Scientist: The target is [ribosomal protein bS18]-alanine N-acetyltransferase from a Nitrosomonadales bacterium: MGDIEKIASIEANCHISPWTKKNFLDSMSSENTFQVLKNDELIIGYYVASFAADECELLNITIKRDSQGKGFGKIALDHLINYCLKRETLNLFLEVRSSNKNAILLYENKGFNEVGIRPNYYKTSNGKEDAILMALSL

The starting nanobody, numbered sequentially, is: QVKLEESGGGLVQAGGSLRLSCAASGSTSSISNMGWFRQAPGKEREFVADIWFRGDITYYADSVKGRFTIYRDNYKNTVYLQMNSLKPEDTAVYYCNAFDANTRQQYWGQGTQVTVSS

Here is the predicted structure of the unmutated complex.
């Protein structure tokens, strides 16, 4: 994981409550997968997912700010779906900010369904917002 | 309706290099990515590298980063895996894989043996 410093910098630029460098390092020490998207050796994004039994949870998916709006989030998600299929995963779960309408639409278009809500789960600049729990059957 | 033809495997000494090729034919316009998996005797098949054609986005397993490079011919449905600084633990059958992200259909090659002697 030679890119951890660059990833931490991207994370801090992209998120209200960014993962710390320690969070990323901890995620590499278990049943997790940590995948870095590159174009011409440049980091454009990454995702972290965890596996337990026949289930996968997407923990973090991030596209570098100046690379957003170009379909790379869909590529990262499709890569994870492909990885889950190859591991014979039955269900893929995620949590998303209720305000993140673009991500929710992307997930719905890929076949995710809402399965729950965690009230006031995510911090915002002015308070808190709900997390929407979504699942994809594979 | 997609056929994958692998080539380039063989026997090489540790520290050496090989280049694998995978050519796709048939209904290839629907393919989202191509890449490589490998399986050593007694182990599970593991991801090595792939390239997603929109934007030429690449992914690598940690065990091969900095040593292996995946790339494609822009005018052909052929993907290459340049493998440098090979180690005995890279010994495996290497399988080409293609994936259609819209239908979630997967296509696999027959595999090519890479053997790295110490």
């Amino acid at each position: 994981m030679g890119d951890i410093e660059k990833i931490a910098s991207i994370e801090a630029n992209c998120h209200i409550s960014p993962w710390t460098k320690k969070n990323f390092l901890d995620s590499m020490s278990s049943e997790n997968t940590f995948q870095v998207l590159k174009n011409d050796e440049l980091i454009i994004g990454y995702y972290v997912a965890s596996f337990a039994a026949d289930e996968c949870e997407l923990l973090n998916i991030t596209i570098k700010r100046d690379s957003q709006g170009k379909g790379f989030g869909k590529i990262a998600l499709d890569h994870l779906i492909n990885y889950c299929l190859k591991r014979e995963t039955l269900n893929l779960f995620l949590e998303v900010r209720s305000s993140n309408k673009n991500a929710i639409l992307l997930y719905e278009n890929k076949g995710f369904n809402e399965v729950g809500i965690r009230p006031n789960y995510y911090k915002t600049s002015n308070g808190k917002e709900d997390a929407i729990l979504m699942a994809l059957s594979l | 309706q997609v056929k994958l033809e692998e080539s380039g495997g063989g026997l090489v000494q540790a520290g050496g290099s090989l280049r694998l090729s995978c050519a796709a034919s048939g209904s290839t316009s629907s393919i989202s990515n191509m890449g490589w998996f490998r399986q050593a005797p007694g182990k599970e098949r593991e991801f090595v590298a792939d390239i997603w054609f929109r934007g030429d986005i690449t992914y690598y397993a940690d065990s091969v980063k900095g040593r292996f490079t995946i790339y494609r011919d822009n005018y052909k449905n052929t993907v290459y895996l340049q493998m440098n600084s090979l180690k005995p633990e890279d010994t495996a059958v290497y399988y080409c894989n293609a994936f259609d992200a819209n239908t979630r259909q997967q296509y696999w090659g027959q595999g090519t043996q890479v053997t790295v002697s110490s």

Colleague: All structures here, and all verdicts on whether binding rises, falls or holds, are computed rather than measured.

Scientist: The first candidate mutates the binder's arginine 104 to tyrosine. In CDR3, Arg104 lies against the target's Ile81 and Leu85 and hydrogen-bonds to its Lys110 backbone, near that lysine's positive charge. What happens?

Colleague: The mutation is predicted to be neutral, so Arg104 stays. Tyrosine keeps those contacts without the like charge, and binder Ala101 gains a backbone hydrogen bond to Lys110. Reach may matter more than charge here.

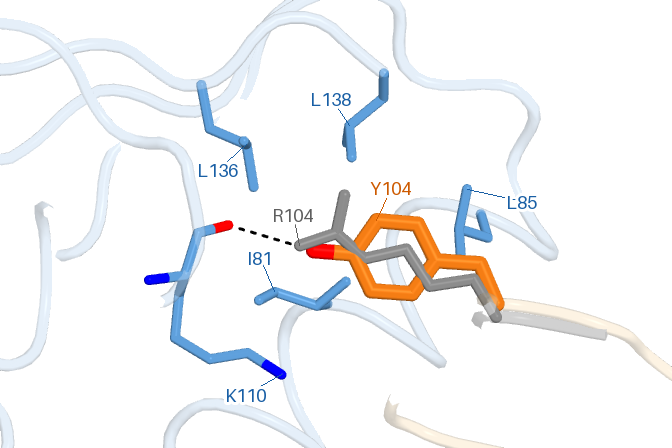
Arginine 104 (gray) to tyrosine (orange), with target residues including Ile81, Leu85 and Lys110 in blue. The close-ups each come from a single predicted structure, whose polar contacts are dashed; only those that persist from model to model count as bonds in the text.

Scientist: What about serine 29 to phenylalanine? This CDR1 serine has no lasting target contact.

Colleague: That is expected to be a much weaker binder, with no reliable placement on the target. Contacts don't explain it; perhaps the ring disturbs the loop.

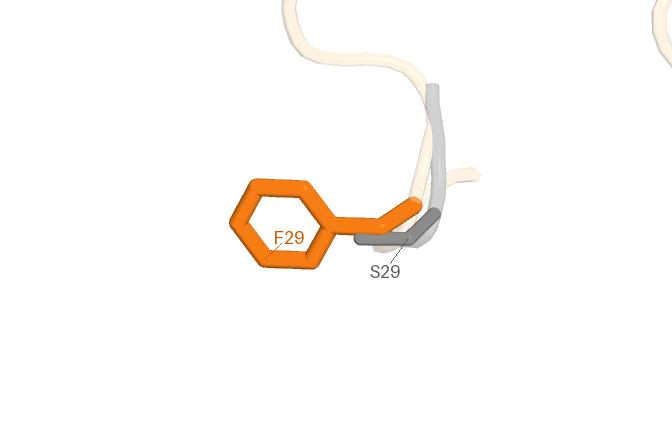
Serine 29 to phenylalanine, with no target residue close enough to draw.

Scientist: Next come tyrosine 59 to tryptophan and phenylalanine 99 to threonine. Tyr59, in CDR2, rests on the target's Gln35, Val36, Leu37 and His79; Phe99, in CDR3, covers its Asn82 and Leu85.

Colleague: Together they are predicted to weaken binding greatly, and the binding geometry becomes uncertain. Tryptophan could be too bulky or threonine too small, but their effects can't be separated.

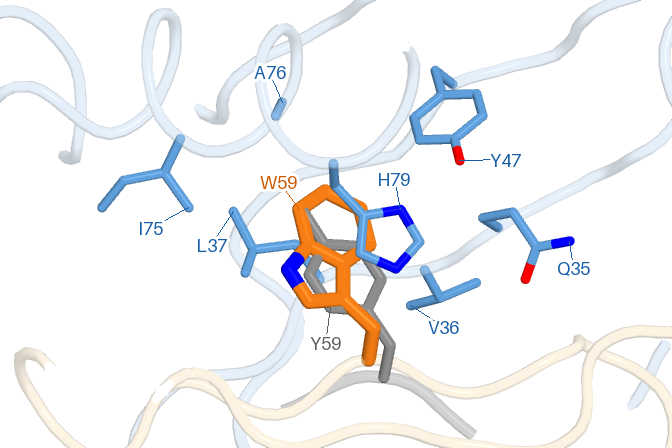
Tyrosine 59 to tryptophan, beside target Gln35, Val36, Leu37 and His79.

Scientist: And aspartate 50 to histidine, in CDR2? Asp50 only grazes the target's His79.

Colleague: The prediction is strongly deleterious, with no trustworthy arrangement of the complex. A ring may crowd His79, or the acidic group may matter more than its faint contact suggests.

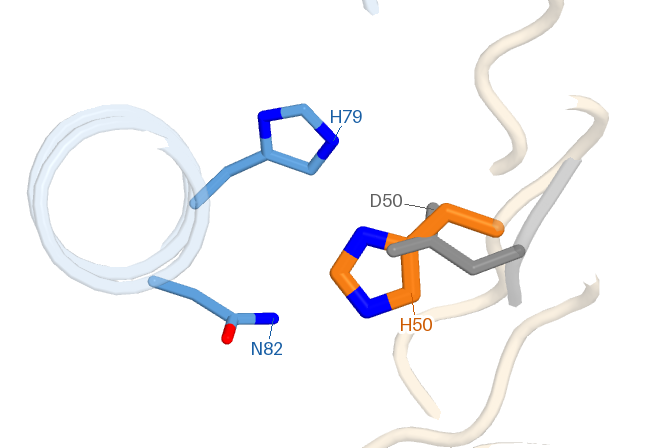
Aspartate 50 to histidine, overlaid on the earlier pose near target His79 and Asn82.

Scientist: Suppose we combine phenylalanine 99 to alanine with arginine 104 to glycine. Both original side chains touch the target's Leu85.

Colleague: This candidate is expected to be a weaker binder, and its position is uncertain. Trimming both probably uncovers that stretch of target helix, though neither mutation can be blamed individually.

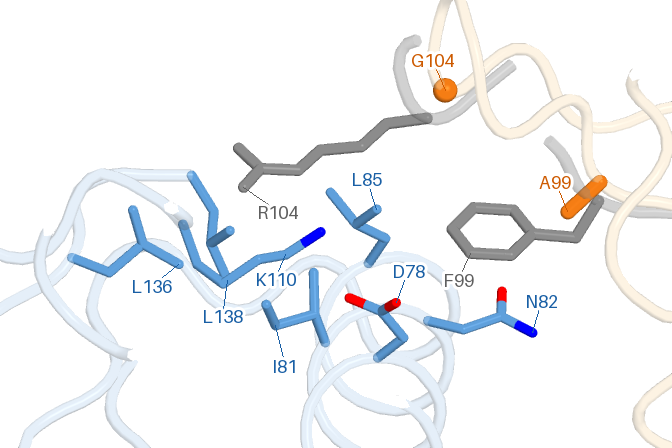
Arginine 104 to glycine and phenylalanine 99 to alanine, overlaid on the earlier pose near target Ile81, Asn82 and Leu85.

Scientist: How about arginine 104 to isoleucine alone, where arginine meets the target's Ile81, Leu85 and Lys110?

Colleague: It is predicted to weaken binding sharply, leaving no dependable model of the contacts. Hydrophobicity apparently isn't enough: short, branched isoleucine probably can't span what arginine and tyrosine do.

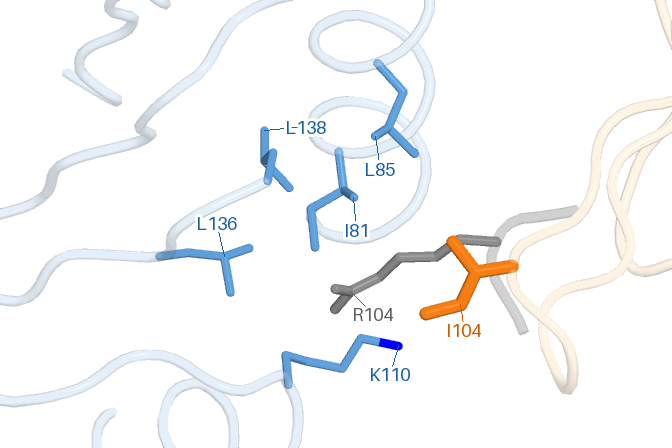
Arginine 104 to isoleucine, overlaid on the earlier pose near target Ile81, Leu85 and Lys110.

Scientist: Now take tyrosine 59 to phenylalanine with phenylalanine 99 to tyrosine. One ring sits by the target's Leu37 and His79, the other by its Asn82 and Leu85.

Colleague: The pair is predicted to be beneficial and becomes the best design so far. Both rings keep their partners, and Phe59 also reaches target Ile75. Losing a hydroxyl may suit that largely nonpolar patch, but this candidate can't apportion the credit.

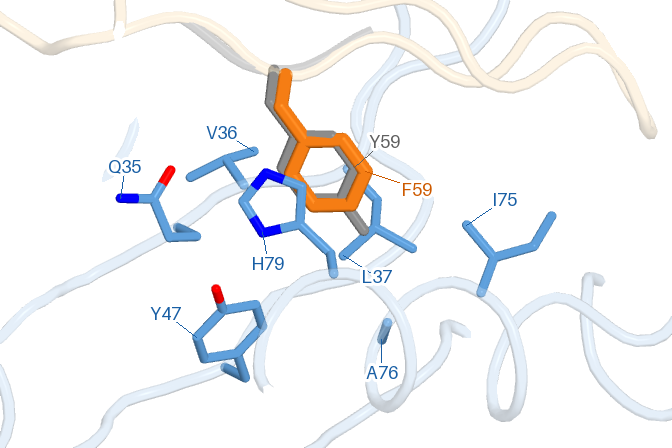
Tyrosine 59 to phenylalanine, beside target Leu37, Ile75 and His79.

Scientist: From there, what does phenylalanine 59 to arginine do? The ring contacts the target's Gln35, Val36, Leu37, Ile75 and His79.

Colleague: A far weaker binder is expected, with no settled position on the target. A flexible, charged side chain is probably costly to bury against leucine and isoleucine.

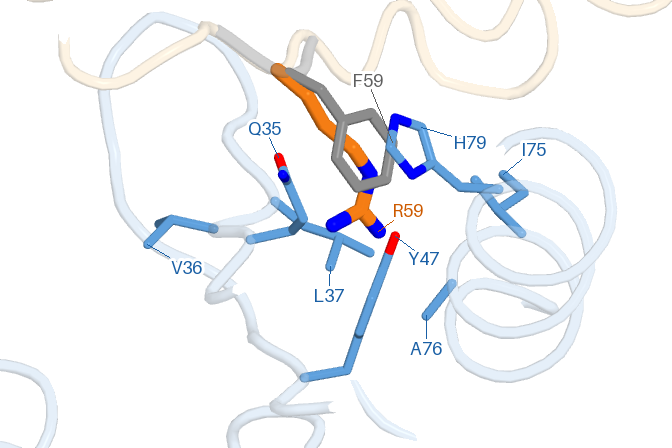
Phenylalanine 59 to arginine, overlaid on the earlier pose near target Leu37, Ile75 and His79.

Scientist: Consider asparagine 102 to leucine with arginine 104 to isoleucine, both in CDR3. Asn102 brushes the target's Lys74, while Arg104 spans its Ile81, Leu85 and Lys110.

Colleague: They are predicted to be highly deleterious. Leu102 finds no consistent partner, and Ile104 keeps only Leu85. Binder Ala101 gains a backbone hydrogen bond to Lys110, but binder Thr58 loses its bond to target Lys38. Isoleucine's earlier showing makes it the likelier cause.

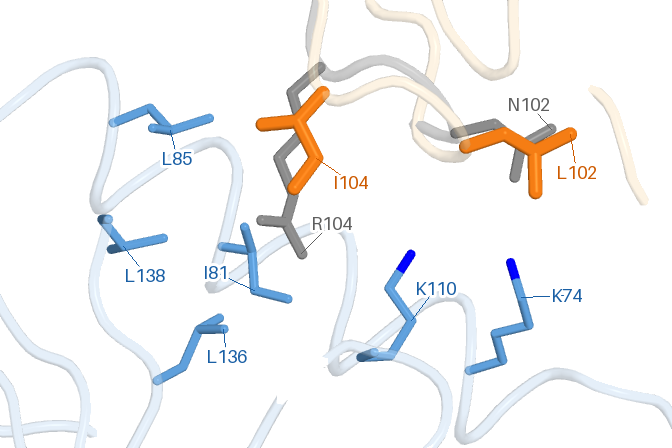
Arginine 104 to isoleucine and asparagine 102 to leucine, near target Lys74, Ile81, Leu85 and Lys110.

Scientist: What of phenylalanine 59 to serine, at the ring bridging the target's Leu37 strand and His79 helix?

Colleague: That is predicted to weaken binding. Ser59 and binder Asp50 both form hydrogen bonds to His79, but the ring's packing disappears. The polar contacts seemingly can't compensate.

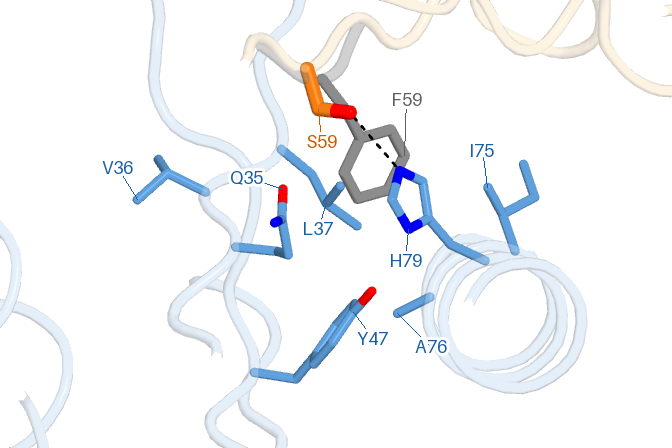
Phenylalanine 59 to serine, beside target Leu37, Ile75 and His79.

Scientist: And tyrosine 99 to leucine? Tyr99 lies over the target's Asn82 and Leu85.

Colleague: We'd expect a much weaker binder. Leucine retains only Asn82. Binder Phe47 and Asp50 pick up target His79, and Phe47 also Tyr83, while Thr58 and Phe59 lose contacts with the target strand. Without the ring, the nanobody may sit differently.

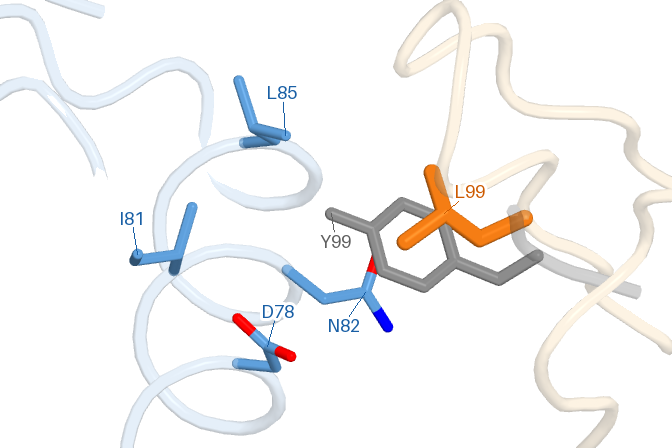
Tyrosine 99 to leucine, beside target Asn82 and Leu85.

Scientist: Then there is arginine 54 to serine, in CDR2. Arg54 currently leans on the target's Ile75.

Colleague: This is predicted to strengthen binding, making it the best design so far. Serine hardly reaches Ile75, and binder Thr58 loses its hydrogen bond to the target's Lys38 backbone, so contacts don't explain the gain. Removing positive charge near target Lys70 might help.

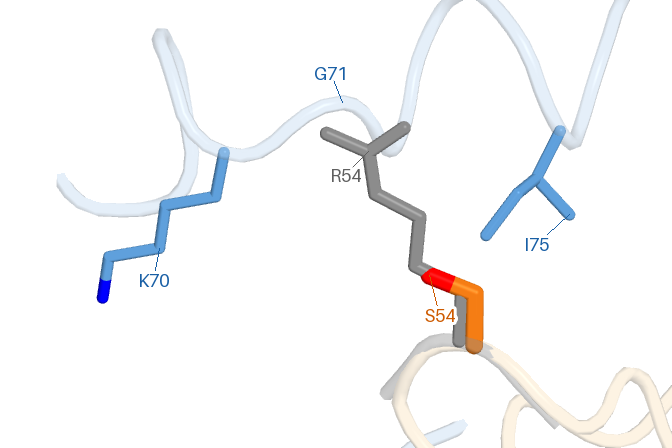
Arginine 54 to serine, near target Lys70, Gly71 and Ile75.

Scientist: With Ser54 in place, how does asparagine 102 to glutamine fare? Asn102 now has no persistent target contact.

Colleague: Predicted binding is essentially unchanged, and Asn102 stays. Glutamine finds no regular partner either, so the longer amide probably just faces solvent.

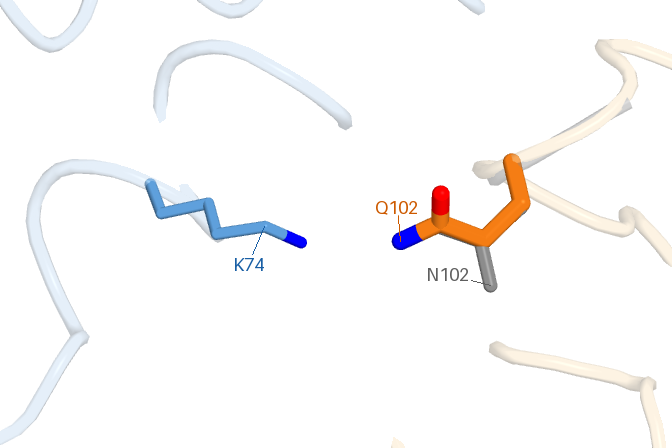
Asparagine 102 to glutamine, near target Lys74.

Scientist: What if we revert tyrosine 99 to phenylalanine, against the target's Asn82 and Leu85?

Colleague: The reversion is predicted to be neutral, so Tyr99 remains. Phenylalanine makes the same contacts. The hydroxyl therefore looks dispensable, which suggests Phe59 supplied the earlier paired gain.

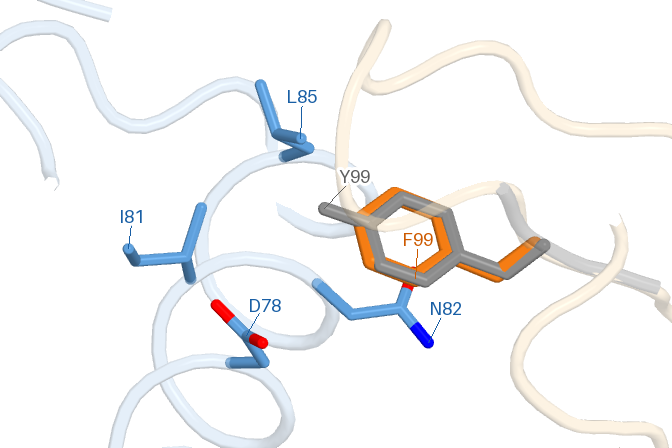
Tyrosine 99 to phenylalanine, beside target Asn82 and Leu85.

Scientist: And tyrosine 99 to leucine on this Ser54 background, where the ring still covers target Asn82 and Leu85?

Colleague: It is predicted to be severely deleterious again. Leucine misses Leu85, and binder Phe59 slips off target Gln35 and Val36. An aromatic ring at 99 seems to steady the wider interface.

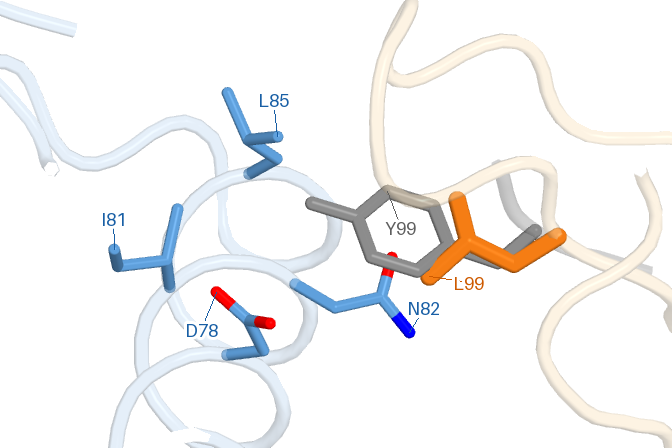
Tyrosine 99 to leucine, with target Asp78, Ile81, Asn82 and Leu85.

Scientist: How about asparagine 33 to serine? This CDR1 asparagine just skims the target's Asn82.

Colleague: That candidate is expected to be a stronger binder and becomes the best design so far. Ser33 makes no stable target contact. Elsewhere, binder Lys65 loses both a salt bridge to target Asp3 and an unfavorable approach to target Lys38. These changes offer no clear explanation.

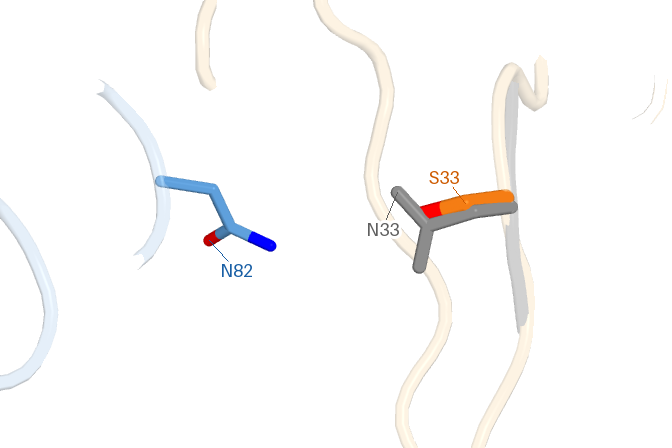
Asparagine 33 to serine, near target Asn82.

Scientist: Take phenylalanine 59 to arginine with asparagine 97 to glutamine. Phe59 covers the target's Leu37 patch, and Asn97, in CDR3, hydrogen-bonds to its Lys86.

Colleague: The combination is predicted to weaken binding drastically, and the complex can't be modelled with confidence. Arg59 alone was similarly damaging, so glutamine's own effect is unknown.

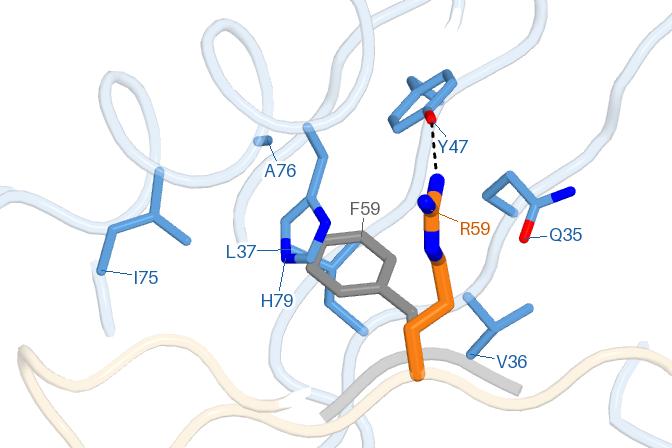
Phenylalanine 59 to arginine, beside target Leu37, Ile75 and His79.

Scientist: Which design is best overall?

Colleague: The one carrying Ser33, Ser54, Phe59 and Tyr99. It has a confidently modelled interface and is expected to be a much stronger binder than the starting nanobody: QVKLEESGGGLVQAGGSLRLSCAASGSTSSISSMGWFRQAPGKEREFVADIWFSGDITFYADSVKGRFTIYRDNYKNTVYLQMNSLKPEDTAVYYCNAYDANTRQQYWGQGTQVTVSS

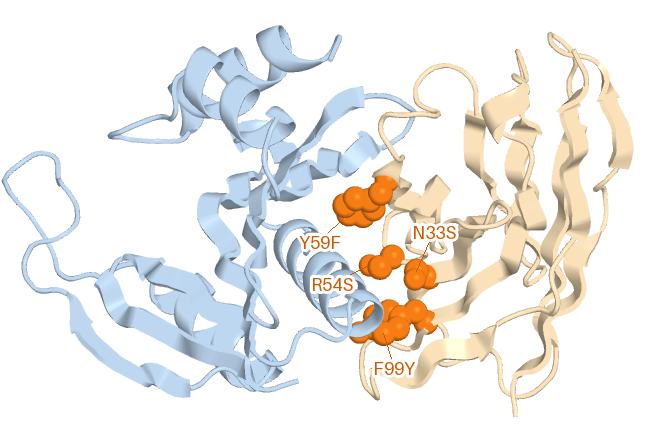
The final complex, with the target pale blue, the binder pale orange and the mutated side chains as orange spheres.

Scientist: So what does this target want from a binder?

Colleague: The predictions favor nonpolar coverage of the target's Gln35–Leu37 strand and Ile75–Lys86 helix. On the binder, that means phenylalanine at 59, phenylalanine or tyrosine at 99, and a far-reaching arginine or tyrosine at 104. Small serines are favored at 33 and 54, for less clear reasons.

Other binder contacts look important but were never mutated alone. Trp52 and Ile57 flank target Ile75, and the Gly55 and Thr58 backbones hydrogen-bond to target Asn39 and Lys38. Asn97 and Gln106 hydrogen-bond to target Lys86, while framework Phe37 and Trp108 rest against it.

The predictions disfavor arginine or serine at 59, leucine at 99, isoleucine at 104, histidine at 50 and phenylalanine at 29. Above all, they argue against giving up the rings at 59 and 99.